User: An aspartate on a helix of my target, Protein YffB from Gammaproteobacteria, faces an arginine of a 70-residue minibinder. What surrounds that pair?

Target: MTTTLYGIKNCDTVKKARKWLEENTIDYTFHDFRVDGINADMITGWLQQQPVEKLVNKRSTTWKQLSDDDKNNLSDTSAISLCVAHETLVKRPVLDHNGDIHLGFKAADYTAIFGK

Starting binder: GPSAEEQGEFSEKEASNIVDSFIDELERNGIELSEESVLALFKRLYPKGNPERLFEMYKRKAEERRRAAQ

This is the structural model for those sequences.
């Protein structure tokens, strides 16, 4: 039974998720993309449960700066390439709870996931 | 039009084109994937197109390209 939270340490939604987990006494590992890395196998694994359109953070400054071709031709492989190159494109946090992948943070969602 | 699901699997030429295009995209973008991840992607993308066959073809073509680059 494992819980891993992925993200960027200083991201607001990631901080909120970590605070919720700690307040609810959930044991978890934090994986910081900028310290622990991000690679294509990680993104590929998440894509098995989550569609590209949910995994890619279209609200990010990086997404808004992408060319129209990149935005309009987003595929599994191009999403992998873009997310590895620009970790801020990953919808954060990513929660891996016993192999189940959840994207973003809402306290109500975490309450349901962890039975709190 | 017909989907991979309606065909059950791809013709030899179709499968070859799919795998070549996949390898070309990985190389163009500098993406390195484990074999487990490649198989998982084929299963996601072509669940009824015989993803195991695509994966075996991928392994052969990837090896051929590595040898040709030496």
């Amino acid at each position: 039974m494992t819980t891993t939270l992925y993200g960027i340490k200083n991201c607001d939604t990631v901080k909120k998720a970590r605070k919720w987990l700690e307040e609810n006494t959930i044991d978890y590992t934090f994986h910081d993309f900028r310290v622990d890395g991000i690679n294509a196998d990680m993104i590929t694994g998440w894509l098995q449960q989550q569609p590209v359109e949910k995994l890619v953070n279209k609200r990010s400054t990086t997404w808004k700066q992408l060319s129209d071709d990149d935005k309009n031709n987003l595929s599994d492989t191009s999403a992998i390439s873009l997310c590895v190159a620009h970790e801020t494109l990953v919808k954060r946090p990513v929660l891996d709870h016993n192999g189940d992948i959840h994207l973003g943070f809402k306290a109500a969602d975490y309450t349901a996931i962890f039975g709190k | 039009g017909p989907s991979a699901e309606e065909q059950g699997e791809f013709s030899e030429k179709e499968a070859s084109n799919i795998v070549d295009s996949f390898i070309d995209e990985l190389e163009r973008n500098g993406i390195e994937l484990s074999e487990e991840s490649v198989l998982a992607l084929f299963k996601r993308l072509y669940p009824k197109g015989n993803p195991e066959r695509l994966f075996e073809m991928y392994k052969r073509k990837a090896e051929e390209r590595r040898r040709a680059a030496q």

Advisor: That is target Asp76, in a salt bridge with binder Arg44. Nearby, the target's helices offer nonpolar surface at Ala40, Leu47 and Ile80, among polar Asp41, Thr44, Gln48, Thr77 and Ser81. The binder meets them with two helices and the connecting loop. Structures and outcomes here are computed, with binding judged from predicted complexes rather than measured. Each mutant is made from, and compared with, the best design so far, called the template.

User: Is the Ser37Asn mutant a stronger or weaker binder than the template?

Advisor: Weaker, by prediction. Ser37, on the binder's second helix, hydrogen-bonds to target Asp41 and rests against Thr44. Asparagine can also donate hydrogen bonds, but this mutant has no reliable bound pose, perhaps because the longer side chain fits poorly.

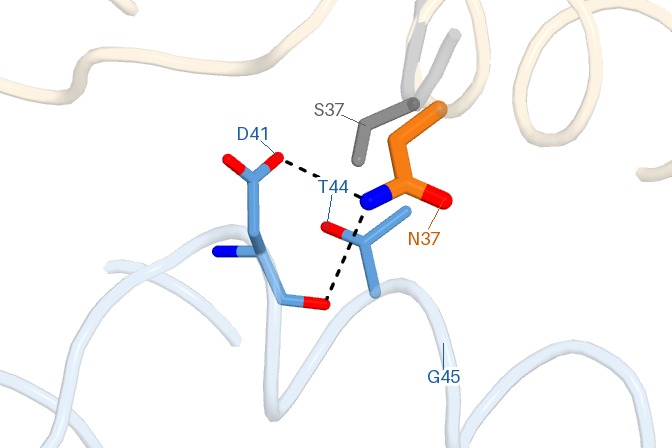
Ser37Asn beside target Asp41, Thr44 and Gly45, with the old side chain gray, the new one orange and target residues blue. In every panel, a dashed line is a polar contact in that particular model; the text follows the consensus of the predictions, so the two can differ.

User: Do Glu32Val and Glu35Leu together leave affinity intact?

Advisor: Predicted affinity actually increases, and this mutant becomes the template. In the binder's loop, Glu32 grazes target Ala40 and Asp41, while valine grazes only Ala40. Position 35, on the second helix, makes no lasting contact before or after. Removing negative charge near Asp41 may help, but the contacts don't explain the gain, and neither edit can be credited alone.

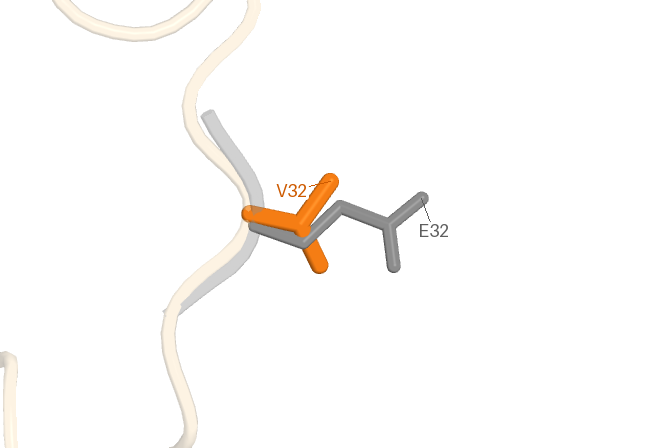
Glu32Val, with no target residue close enough to draw.

User: Is Arg44Gln an upgrade?

Advisor: No, a large predicted downgrade. From the binder's second helix, Arg44 lies against target Leu47 and Asp76, hydrogen-bonding to the backbone of the first and pairing with the charge of the second. Glutamine is shorter and neutral, so it probably cannot span both, and no dependable complex emerges.

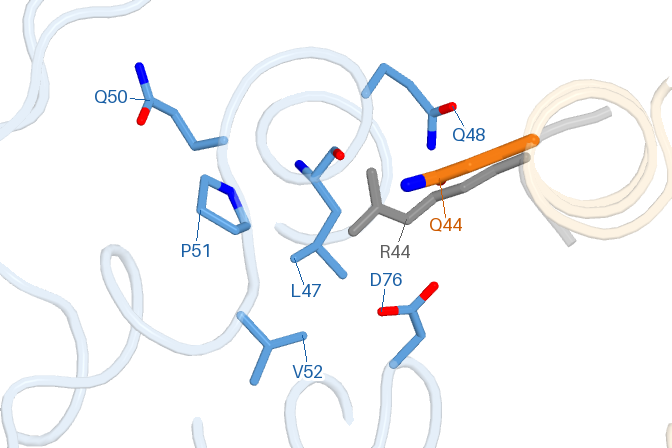
Arg44Gln laid onto the earlier design's pose, near target Leu47, Gln48 and Asp76.

User: Suppose someone swaps in Ser37Lys. Would that be an upgrade for binding?

Advisor: No, a steep downgrade in modelled binding. Serine's contacts with target Asp41 and Thr44 give way to an uncertain placement of the binder. Lysine complements aspartate in charge, but its long chain likely finds too little room.

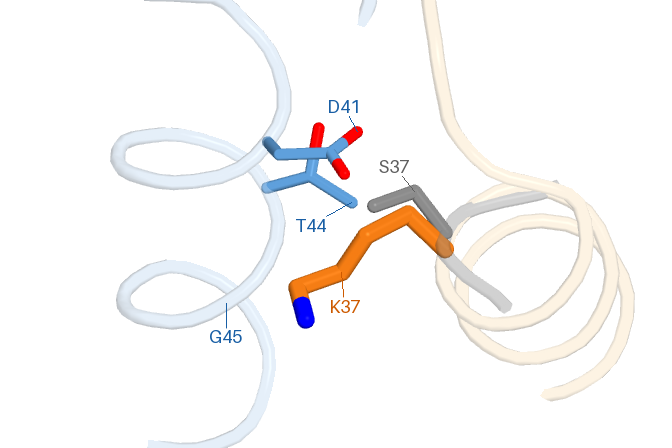
Ser37Lys near target Asp41, Thr44 and Gly45.

User: Which better describes the Ser37His mutant: a stronger binder than the template, or a weaker one?

Advisor: A much weaker one, as predicted. With a ring replacing serine's hydroxyl, the binder again finds no convincing pose. Asparagine, lysine and histidine differ chemically but are all larger than serine, suggesting a tight space beside target Asp41 and Thr44.

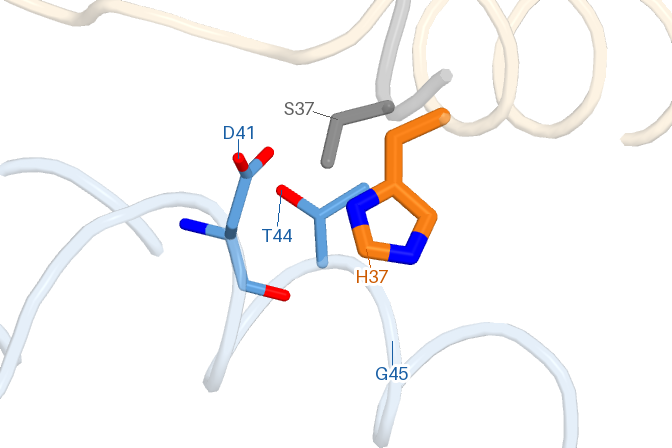
Ser37His near target Asp41, Thr44 and Gly45.

User: Is the Leu33Gln mutant stronger or weaker than the template?

Advisor: Far weaker in the predictions. Leu33, in the binder's loop, sits against the methyl group of target Ala40, while the mutant cannot be placed with confidence. Glutamine is similar in size, so the likely cost is burying a polar amide in nonpolar surroundings.

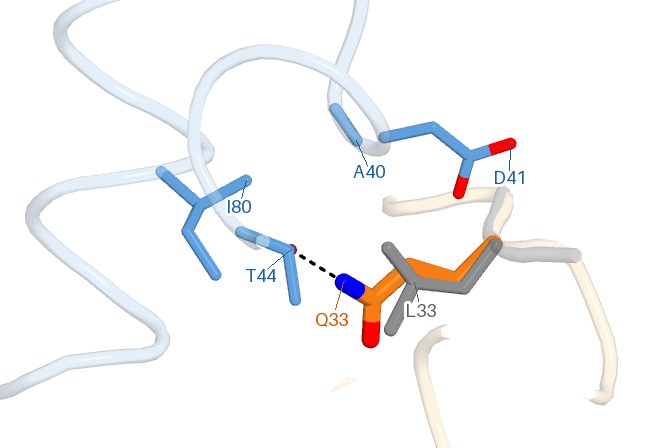
Leu33Gln with target Ala40, Asp41, Thr44 and Ile80.

User: Does Ile31Phe leave affinity intact?

Advisor: No, computed affinity drops sharply. Ile31, in the same binder loop, nestles against target Thr77, Ile80 and Ser81. Phenylalanine is also hydrophobic, yet yields no trustworthy pose. Shape seems to matter, with a broad ring unable to replace a compact, branched chain.

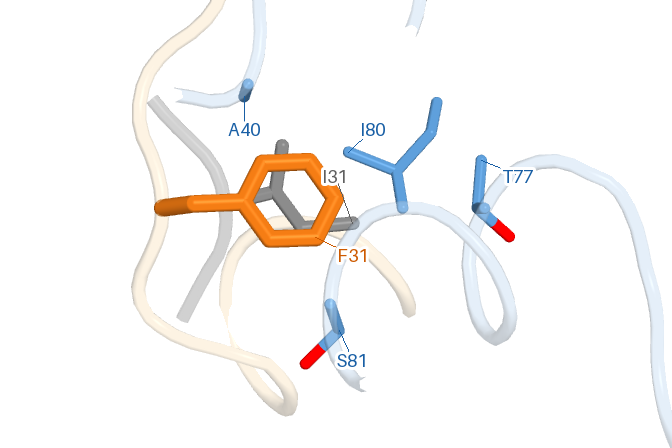
Ile31Phe with target Ala40, Thr77, Ile80 and Ser81.

User: Is Leu45Gln an upgrade?

Advisor: Yes, a predicted upgrade, and it joins the template. Leu45, on the binder's second helix, only brushes target Asp76 in the preceding template, whereas glutamine hydrogen-bonds to it. An amide is plausibly a better neighbor for a carboxylate than a hydrocarbon is.

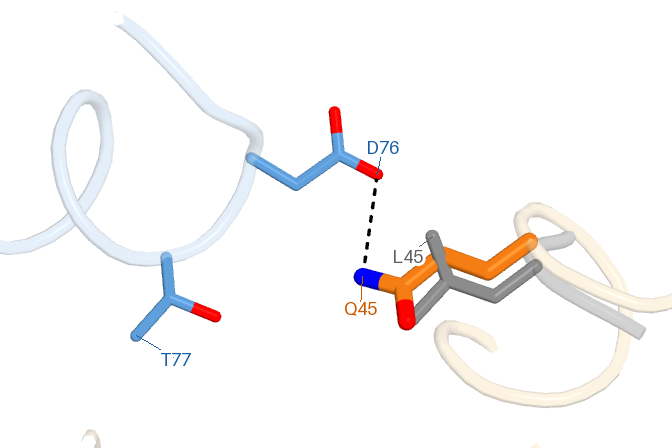
Leu45Gln beside target Asp76 and Thr77.

User: Suppose someone swaps in Arg44His. Would that improve binding?

Advisor: No, it is an expected downgrade. Histidine only skims target Leu47, Gln48 and Asp76, losing arginine's salt bridge and its bond to the Leu47 backbone. Binder Gln45 also loses its hydrogen bond to Asp76. Like glutamine, the mostly neutral histidine appears to lack the necessary reach and charge.

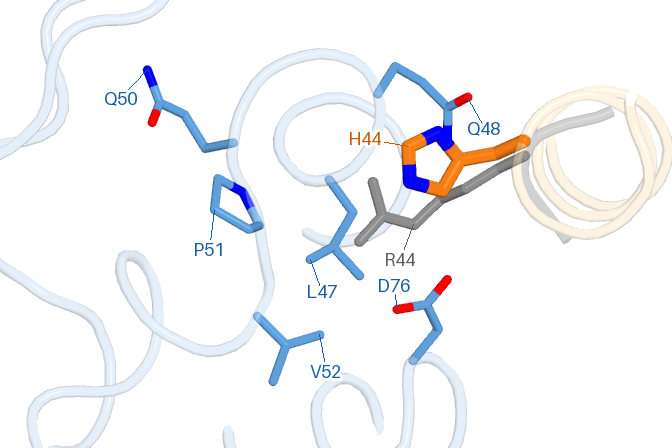
Arg44His near target Leu47, Gln48 and Asp76.

User: Which better describes the Asn29Leu mutant: stronger than the template, or weaker?

Advisor: Stronger, according to the predictions, so it becomes the template. Asn29, on the binder's first helix, touches and hydrogen-bonds to target Ser81. Leucine gives up that bond but lies against both Ser81 and Thr77. The wider packing may be worth more than a hydrogen bond that water could also supply.

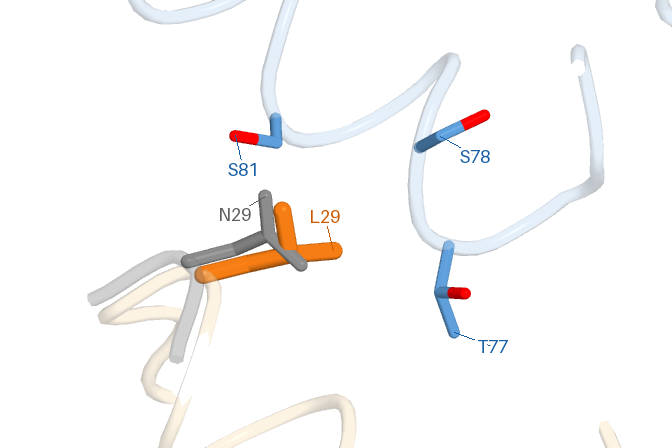
Asn29Leu with target Thr77, Ser78 and Ser81.

User: Is the Ser34Val mutant a stronger or weaker binder?

Advisor: Neither, it is modelled about on par, and the template keeps serine. This binder loop residue hydrogen-bonds to target Asp41 through both backbone and side chain. Valine keeps the backbone bond and leans against Asp41, as binder Leu33 now does too. That packing may offset the lost hydroxyl.

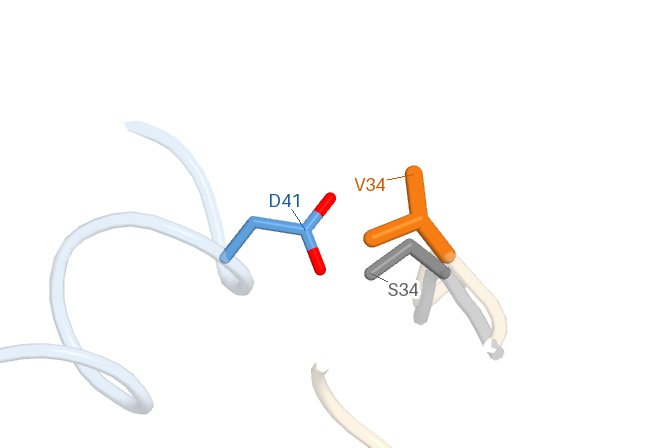
Ser34Val beside target Asp41.

User: Does Leu33Trp leave affinity intact?

Advisor: No, predicted affinity falls a long way. Tryptophan keeps leucine's contact with target Ala40 and also reaches Thr77 and Ile80, but binder Ile31 loses its hold on Ile80. The large ring seems to gain its contacts by displacing a better-fitting neighbor.

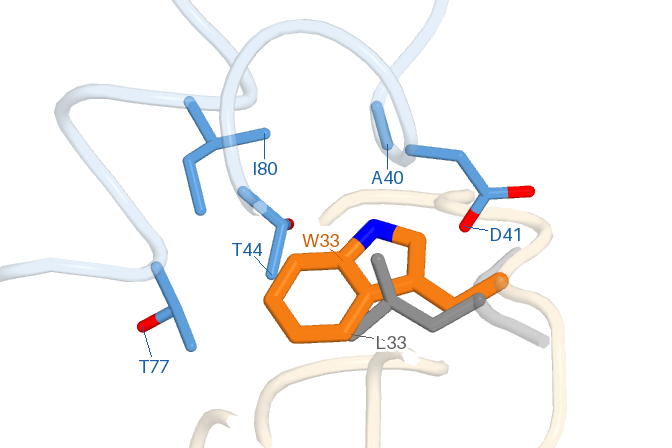
Leu33Trp with target Ala40, Asp41, Thr44, Thr77 and Ile80.

User: Is Leu33His an upgrade?

Advisor: No, a major computed downgrade. Histidine touches target Ile80 as well as Ala40, and binder Ile31 again loses contact with Ile80. Together with glutamine and tryptophan, this suggests that the position tolerates neither polarity nor a bulky ring.

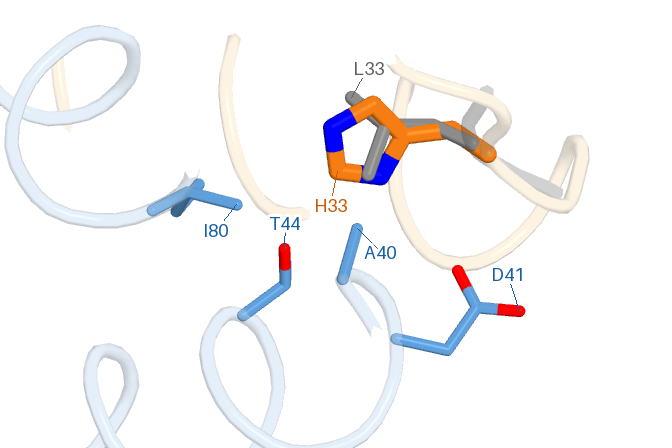
Leu33His with target Ala40, Asp41, Thr44 and Ile80.

User: Suppose someone swaps in Phe22Arg and Ile31Glu. Would that be an upgrade for binding?

Advisor: No, a severe predicted downgrade. In the template, Phe22 on the first helix meets target Thr77, while Ile31 covers Thr77, Ile80 and Ser81. With both charged, the binder has no well-defined pose. Burying charge against this patch is probably costly, though the two effects cannot be separated.

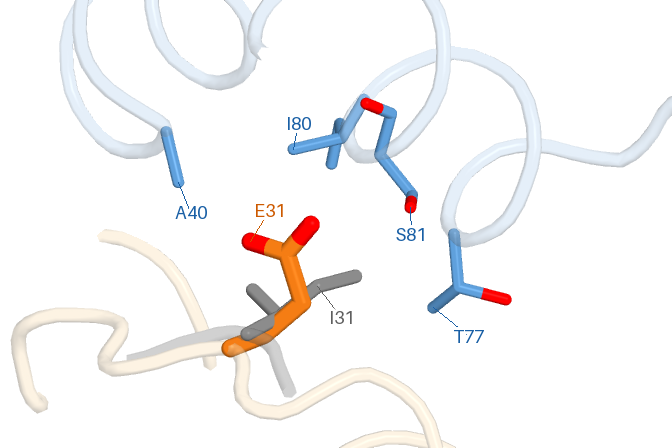
Ile31Glu laid onto the earlier design's pose, near target Ala40, Thr77, Ile80 and Ser81.

User: Which better describes the mutant with Phe10Ala and Ser11Thr: stronger or weaker?

Advisor: Neither; it is expected to bind equivalently, and the template stays. Both positions lie in a binder loop with no persistent target contact before or after, which fits the lack of effect.

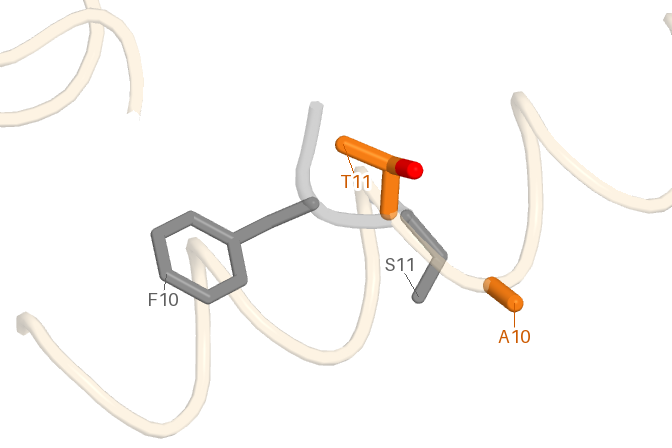
Phe10Ala and Ser11Thr, with the old binder laid onto the new pose and no target residue close enough to draw.

User: Is the mutant with Ile31Gly and Arg44Leu stronger or weaker than the template?

Advisor: Far weaker, by prediction. Glycine loses isoleucine's contacts with target Thr77, Ile80 and Ser81. Leucine still touches target Leu47 but forms neither the hydrogen bond to its backbone nor the Asp76 salt bridge. Binder Ala40 also leaves target Gln48, and a new hydrogen bond from binder Glu25 to target Ser75 evidently does not compensate. Either edit, or both, could drive the decline.

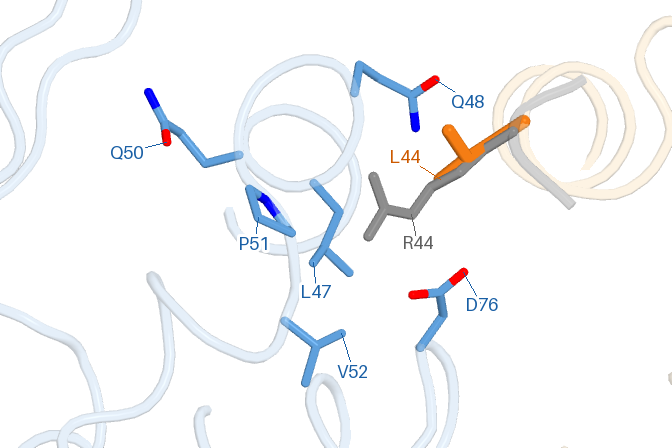
Arg44Leu near target Leu47, Gln48 and Asp76.

User: Which design is best overall?

Advisor: The one carrying Asn29Leu, Glu32Val, Glu35Leu and Leu45Gln. It is predicted to bind far better than the starting binder, with a confidently modelled interface.

Final binder: GPSAEEQGEFSEKEASNIVDSFIDELERLGIVLSLESVLALFKRQYPKGNPERLFEMYKRKAEERRRAAQ

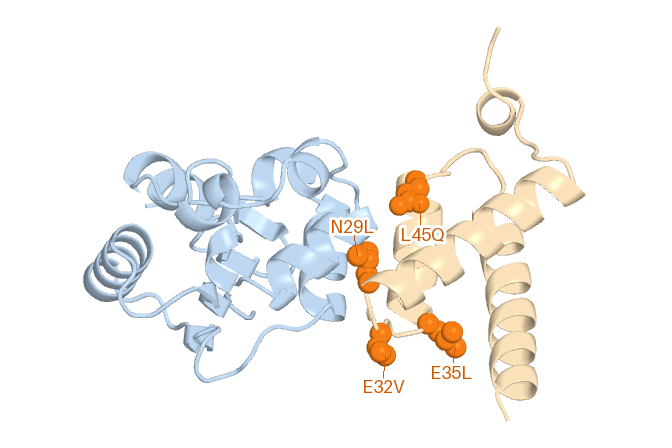
The whole final complex, with the target pale blue, the binder pale orange and side chains that differ from the start as orange spheres.

User: What does this target want from a binder?

Advisor: The predictions favor a long, positive arginine at binder position 44, reaching target Asp76 and the Leu47 backbone, and a small serine at 37, bonding to target Asp41. They also favor aliphatic side chains at binder 29, 31 and 33, spread across target Ala40, Thr77, Ile80 and Ser81. Binder Phe22, Ala40 and Leu41 add packing, though no mutant isolates their roles.

At the margins, glutamine is preferred to leucine at binder 45, although its bond to target Asp76 is not a steady feature of the final complex. Replacing the glutamates at 32 and 35 with valine and leucine is favored as a pair. Position 34 accepts serine or valine, both keeping the backbone bond to target Asp41.

The predictions argue against enlarging binder residue 37, putting a ring or polar group at 33, placing phenylalanine at 31, or trading Arg44 for a shorter, neutral side chain. Glutamate and glycine at 31 also look risky, though each appears only alongside another edit.